# Editing a minibinder against a Clostridium gasigenes HD/PDEase protein

The target is an HD/PDEase domain-containing protein from Clostridium gasigenes.

Target sequence: MERVNKILYNKKYKDLLNKLNEIEKERVFCKHNMEHFLDVARIAYIKVLEEGLNYNKEVIYAIALLHDMGRVLQYENGTPHEMGSITIAKDILDEIDFSLEEKELIIESIKDHRGEGSSQLSKIISKSDKLSRKCFICDSQKDCYWDKSKKNMEIII

Starting binder: QLTEAEIEEAARLMARLPPGERGRLAFDLTQKAQPNRPIDDEEEDRIYRMSDAEVIAEVRRRRARQ

Computed backbone of the complex, before any changes:
Amino acid sequence: MERVNKILYNKKYKDLLNKLNEIEKERVFCKHNMEHFLDVARIAYIKVLEEGLNYNKEVIYAIALLHDMGRVLQYENGTPHEMGSITIAKDILDEIDFSLEEKELIIESIKDHRGEGSSQLSKIISKSDKLSRKCFICDSQKDCYWDKSKKNMEIII
Amino acid sequence: QLTEAEIEEAARLMARLPPGERGRLAFDLTQKAQPNRPIDDEEEDRIYRMSDAEVIAEVRRRRARQ
Repeated sequence: MERVNKILYNKKYKDLLNKLNEIEKERVFCKHNMEHFLDVARIAYIKVLEEGLNYNKEVIYAIALLHDMGRVLQYENGTPHEMGSITIAKDILDEIDFSLEEKELIIESIKDHRGEGSSQLSKIISKSDKLSRKCFICDSQKDCYWDKSKKNMEIII
Repeated sequence: QLTEAEIEEAARLMARLPPGERGRLAFDLTQKAQPNRPIDDEEEDRIYRMSDAEVIAEVRRRRARQ
């Protein structure tokens, strides 16, 4: 997990993560934080293993850690968050020893993670993003009128 | 409950704000119109891309359901 920790301790990444947490400090529902990113990574990797797929663990975790960082740019400048995440990811990945093919896969998966992706991995990431919400222990559950079909009220992974 | 006066003031502000601040106002107004129904990530992205007129229409729809 050396390459994932290079992302985690990258100065730009740490600054963006701190900004995101501060901007979302008053957010009542479904915050975008490290707990969420790690849940997405773990769920996606479990799905890869259960389906017998051959995606690298560090690639999956890199996607999860980077995929929402563009929300800072959306909040600050209005940039679409998936495009902001691609820009941030390219900049950070230039400092890290992923292969060209791995970098291309990370970027593609971030671009398509809203569930409209053409690749198998982007679809796994999109599903894992939705499954990461622990609605069964959410502190705001009583006040949440989210559609019943969107709530994760059971442990399935 | 979000008032019509608050909606009209927000519309005026959105016309003048830089894109990031305009998007945050659009999101906050939409959430305030229906405070107990979360805006999911796809819907939030869509709100940031809506025109001012589309945002105001969405806000009024949500308020009517509250």

All structures and binding effects here are model predictions, not experimental findings.

## Binder helix 2 and the following loop

Binder G20, in helix 2, lies lightly against the target stretch from Q74 to G78. Does G20→T make the binder stick better?

Result: No, predicted binding is far worse, and the starting binder remains the best design so far. The variant cannot be placed reliably on the target. Threonine's branched side chain probably needs room that glycine did not.

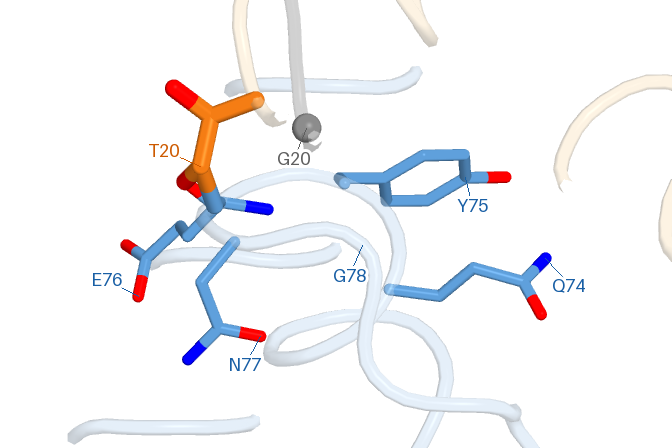
G20→T beside target Q74 to G78, with the old side chain gray, the new one orange and target residues blue. These views use one predicted model apiece and draw its polar contacts as dashes; only those that persist from model to model count as bonds in the text.

Binder I39, in the loop, only grazes target R27. Is the I39→V variant going to bind worse?

Result: Yes, far worse in the prediction, with no dependable binding position. So faint a contact does not explain the loss, though isoleucine's extra carbon may help support the loop.

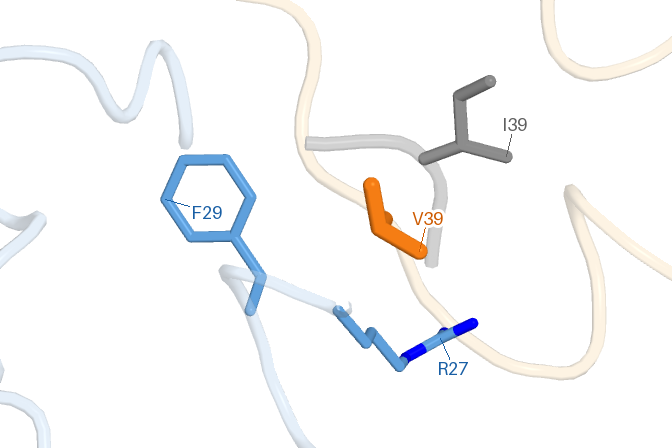
I39→V near target R27 and F29.

Binder R24, in helix 2, rests against target Y75 and hydrogen-bonds to its backbone. Could R24→L boost affinity?

Result: No, it is predicted to reduce binding, and the modelled placement becomes uncertain. Leucine offers a nonpolar surface but cannot supply the hydrogen bond, which may account for the decline.

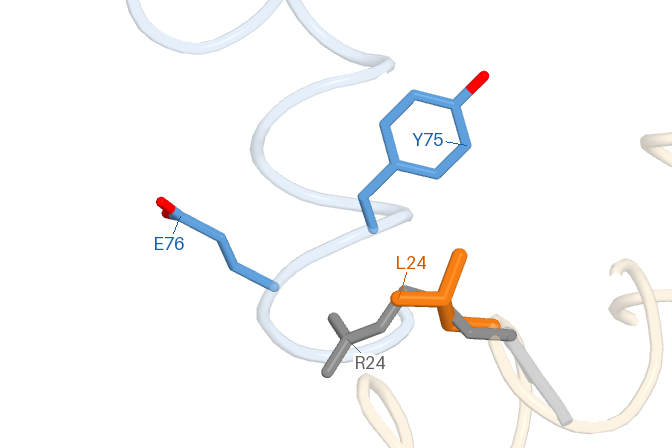
R24→L near target Y75 and E76.

Binder D40, in the loop, lies against target W146 and forms a salt bridge with target K150. Would D40→Y tighten or loosen the grip?

Result: It is predicted to loosen it greatly, leaving no trustworthy arrangement of the complex. Tyrosine gives up the charge that pairs with lysine, and its ring may be too large here.

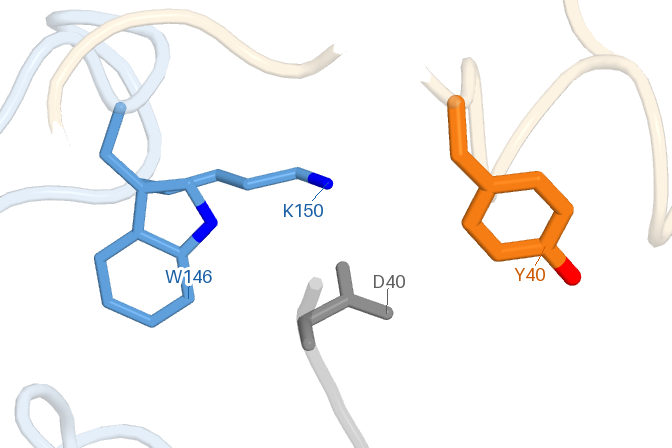
D40→Y near target W146 and K150, with the variant laid onto the earlier design's pose.

Binder G20 sits close to target Q74 to G78. Does G20→A, which adds just a methyl group, improve binding?

Result: No, predicted binding is worse, though less so than with threonine, and the placement is again unreliable. Alanine usually suits a helix, so the loss suggests very little space at this spot.

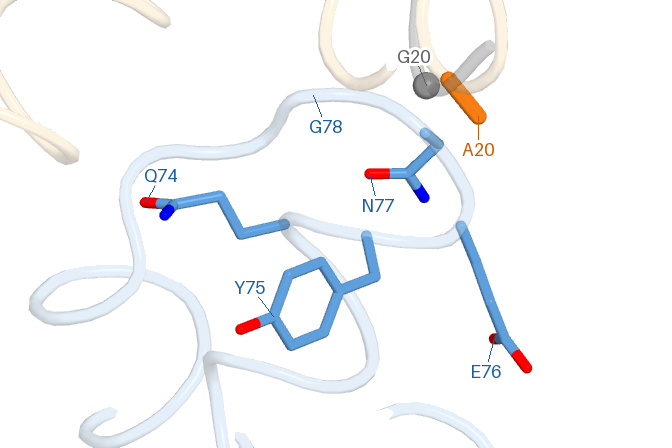
G20→A beside target Q74 to G78.

Binder E21, in helix 2, makes only glancing contact with target Y75. Will the E21→S variant bind worse?

Result: Yes, it is computed to bind worse, without a well-defined position on the target. The contacts offer little explanation, although serine favors helices less than glutamate does.

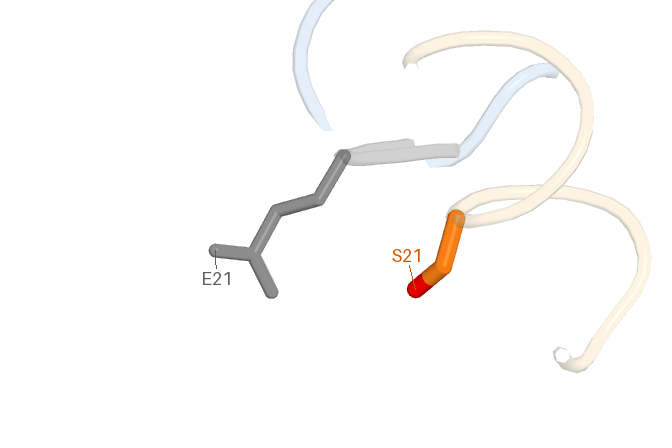
E21→S, with no target residue close enough to be drawn.

## Binder helices 3 and 4

Binder D41, in helix 3, hydrogen-bonds to target H32 and forms salt bridges with target R71 and R133. It also sits near the like charges of target D68 and D129. Could D41→T raise affinity?

Result: No, it is expected to reduce binding sharply, and no reliable complex emerges. The attraction to the target's arginines seems to outweigh any repulsion from its aspartates.

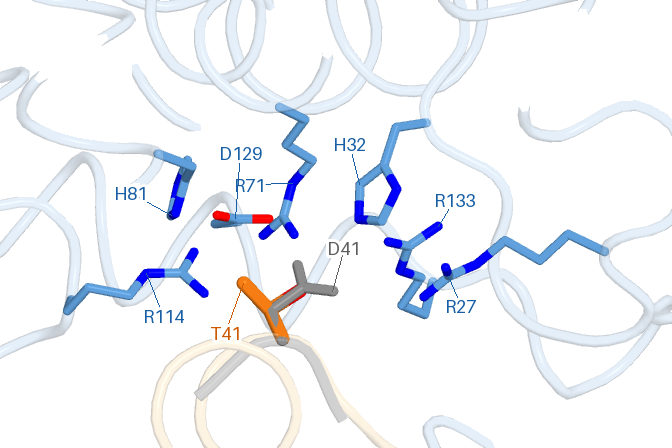
D41→T among target H32, R71, R133 and their neighbors, with the variant laid onto the earlier design's pose.

Binder R46, in helix 3, has no lasting contact with the target. Would R46→E tighten or loosen the grip?

Result: It is predicted to tighten it greatly, and this becomes the best design so far, carrying E46 forward. E46 makes no lasting contact either. Elsewhere, binder Q31 now rests on target F29, binder N36 hydrogen-bonds to the backbone of target D143, and the backbone of binder P38 hydrogen-bonds to target W146. The effect appears indirect: the charge reversal may suit the site's arginines or steady the binder's own structure.

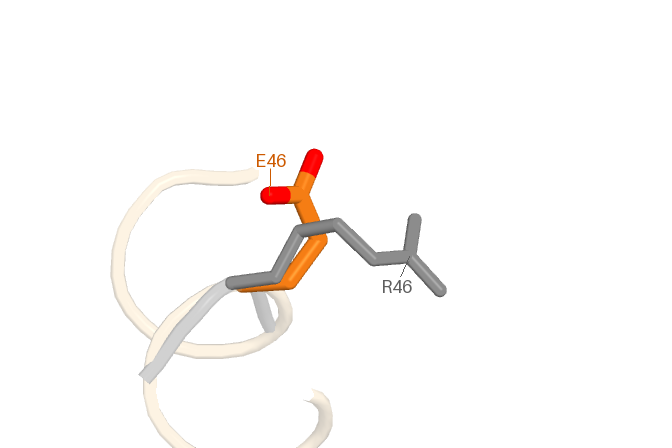
R46→E, with no target residue near enough to show.

In this new background, binder D41 still hydrogen-bonds to target H32 and pairs with target R71. Does D41→Y make the binder stick better?

Result: No, modelled binding is far worse, and the variant finds no convincing placement. Threonine and tyrosine differ greatly in size yet both fare badly, pointing to the lost carboxylate as the likely cause.

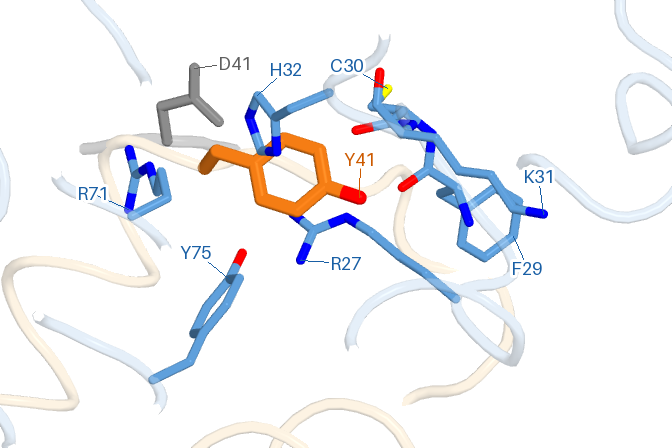
D41→Y near target R27, H32, R71 and Y75, with the variant laid onto the earlier design's pose.

Binder V59, in helix 4, makes no persistent contact with the target. Is the V59→A variant going to bind worse?

Result: No, it is expected to bind about equally, and the edit is not kept. A59 also stays clear of the target, so trimming this side chain apparently matters little to the interface.

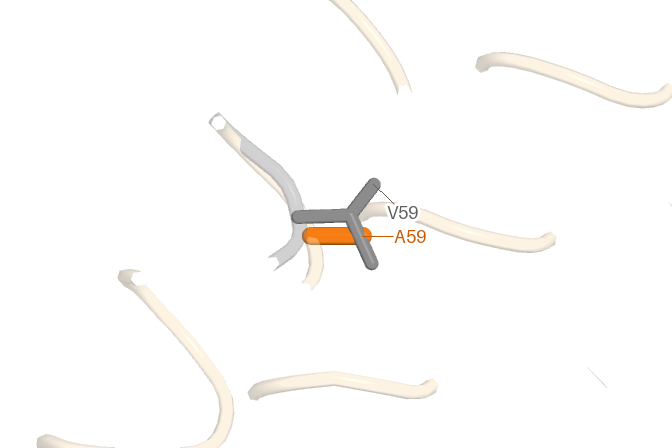
V59→A, with no target residue within drawing range.

Binder R49, in helix 3, paired with target E82 at the start but has no stable target contact in the best design so far. Could R49→E boost affinity?

Result: No, predicted binding stays about level, so R49 remains. E49 brushes target R114, the backbone of binder D41 gains a hydrogen bond to target R71, and binder Y48 settles against target Y75. These additions bring no clear benefit, and evidently not every arginine-to-glutamate swap helps.

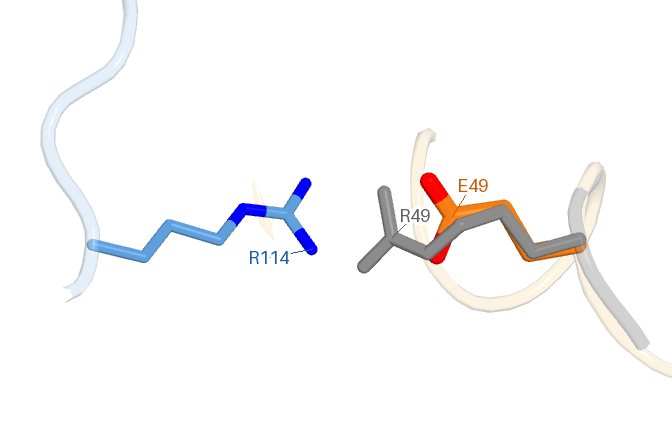
R49→E near target R114.

Binder E42, in helix 3, now only skims target R114. Would E42→N tighten or loosen the grip?

Result: Neither, according to the prediction, and E42 stays. N42 skims the same arginine. The glutamate had no firm salt bridge, which may be why its charge is dispensable.

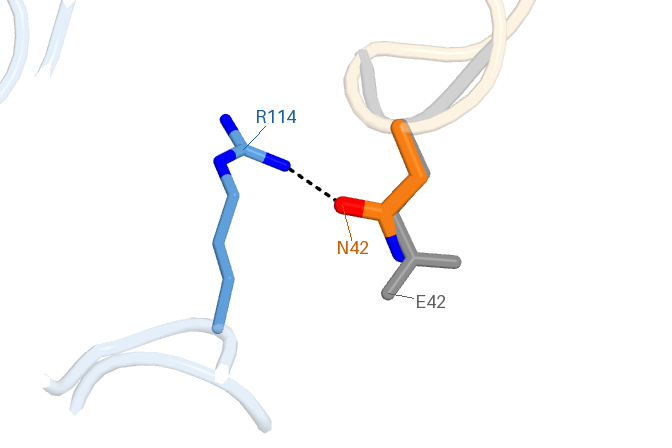
E42→N near target R114.

## Back to binder helix 2 and the loop

Binder G20 still makes light contact along target Q74 to G78. Does G20→E help the binder hold on?

Result: No, predicted binding is far worse. E20 presses against target E76, while binder R24 no longer rests on target Y75 and binder Q31 leaves target F29. The added bulk probably shifts the helix, and the neighboring negative charges may add to the cost.

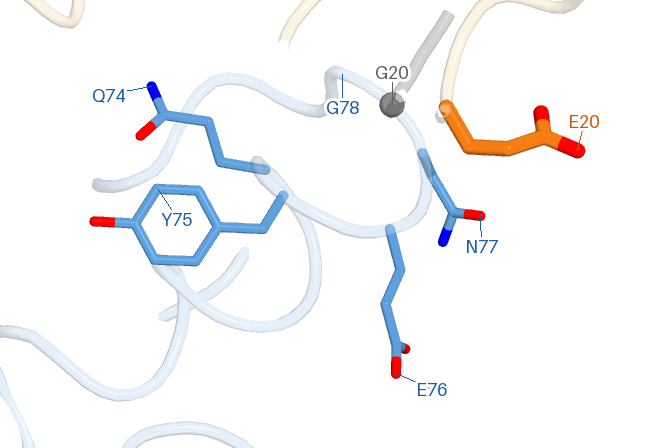
G20→E beside target Q74 to G78.

Will G20→H, which puts a ring in that same close approach to target Q74 to G78, weaken binding?

Result: Yes, by a wide margin in the prediction. H20 lies against target E76 and N77 and hydrogen-bonds to the E76 backbone, but binder D45 loses its salt bridge with target R71. Small, branched, acidic and aromatic replacements all fare worse than glycine, suggesting that space is the constraint.

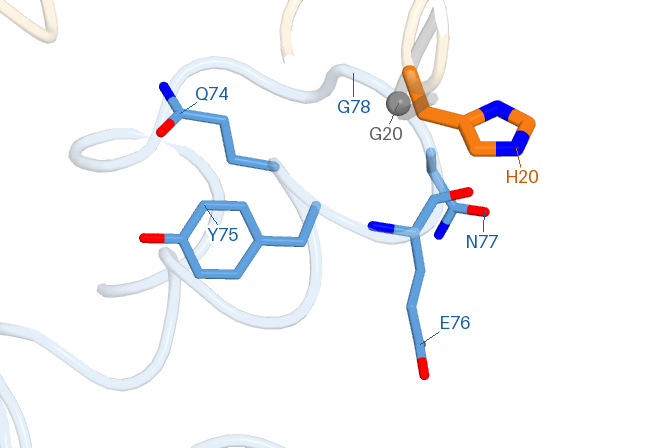
G20→H beside target Q74 to G78.

Binder Q31, in helix 2, rests on target F29. Could Q31→V increase affinity?

Result: No, it is predicted to reduce binding. V31 has no sustained target contact, and binder N36 loses its hydrogen bond to the backbone of target D143. Valine is more hydrophobic but is probably too short to reach the ring.

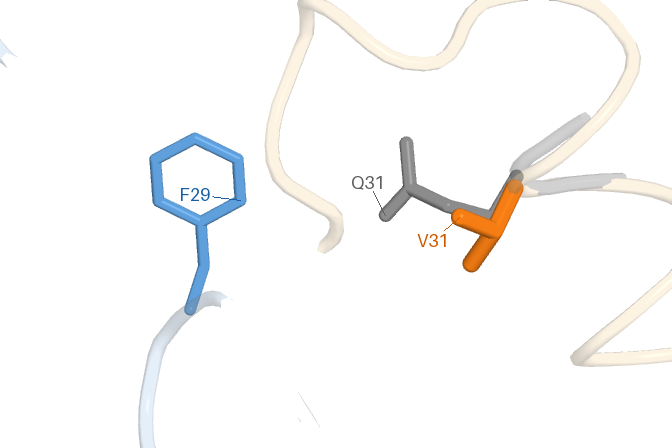
Q31→V near target F29.

Binder R37, in the loop, sits near the like charge of target K150. Would R37→M tighten or loosen the grip?

Result: It is predicted to tighten it, so M37 joins E46 in the best design so far. M37 nestles against target Y145 and W146. The edit plausibly both removes a repulsion and supplies a flexible, nonpolar side chain suited to aromatic rings.

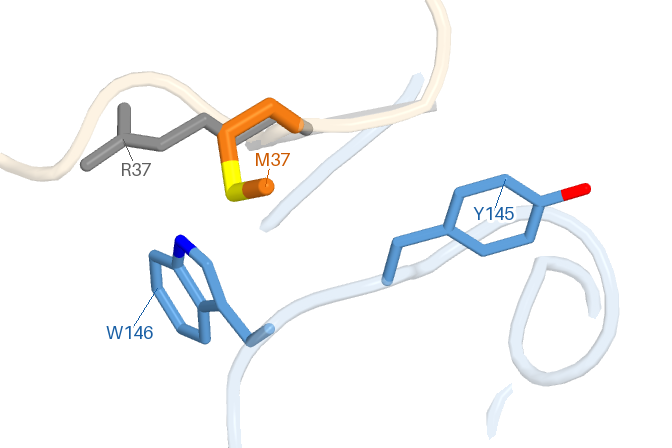
R37→M against target Y145 and W146.

## Binder side chains facing target Y75

Binder E44, in helix 3, forms salt bridges with target R27 and R71 and hydrogen-bonds to target Y75. Does E44→Y make the binder stick better?

Result: No, computed binding is far worse. Y44 trades those interactions for contact with target Q74. Binder D41 picks up a salt bridge with target R27, binder Y48 meets target G78, and binder R49 moves away from the like charge of target R114. These shifts apparently cannot replace a carboxylate held between arginines.

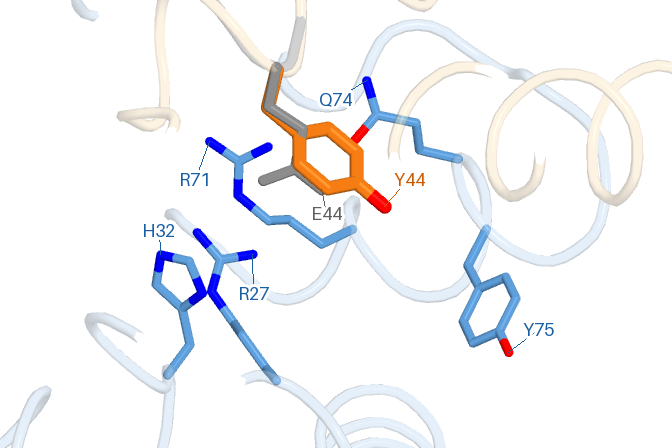
E44→Y near target R27, R71, Q74 and Y75.

Binder R24 still leans on target Y75 and hydrogen-bonds to its backbone. Is the R24→Y variant going to bind worse?

Result: Yes, it is predicted to bind far worse. Y24 keeps contact with target Y75 but loses the hydrogen bond, and binder D45 loses its salt bridge with target R71 and hydrogen bond to target Q74. Together with the leucine variant, this suggests that arginine's reach and hydrogen bonding matter beyond simply covering the ring.

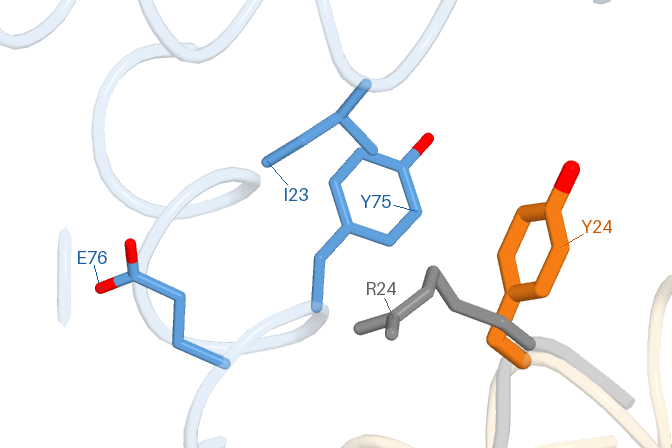
R24→Y near target I23, Y75 and E76.

## The complete interface

The best design overall carries R37→M/R46→E. It is predicted to bind far better than the starting binder, and its interface is modelled with confidence.

Final binder: QLTEAEIEEAARLMARLPPGERGRLAFDLTQKAQPNMPIDDEEEDEIYRMSDAEVIAEVRRRRARQ

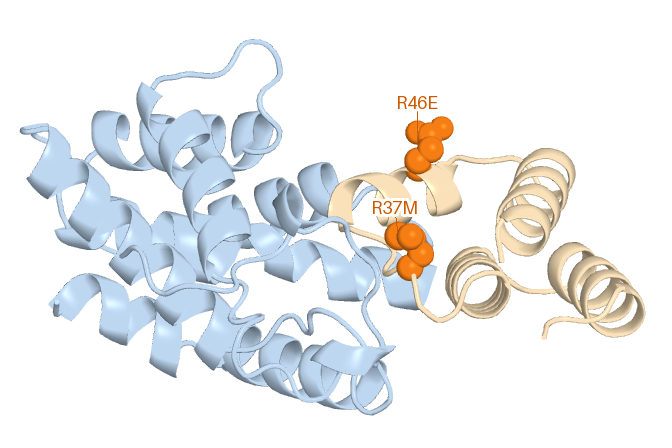
The final complex, with the target pale blue, the binder pale orange and the changed side chains as orange spheres.

The predictions favor acidic side chains facing the target's basic residues. Binder D40 pairs with target K150, binder D41 with target R71, and binder E44 with target R27 and R71. Every neutral replacement tried at these positions lowers predicted binding sharply. Binder D45 also engages target R71, R114, Q74 and H81, but was never edited.

At the target's aromatic patch of F29, Y145 and W146, the predictions favor a nonpolar side chain such as methionine at binder position 37 and one with glutamine's reach at 31. Binder N36 and P38, also unedited, add close contact and backbone hydrogen bonds there. Beside target Q74 to G78, glycine is preferred at binder position 20 and arginine at 24.

Binder positions with little or no contact can matter too: the predictions favor E46, I39 and E21, while tolerating the edits tried at 42, 49 and 59. They disfavor adding bulk at binder position 20, putting positive charge near target K150, and trading the binder's salt bridges or backbone-directed hydrogen bonds for aromatic contact.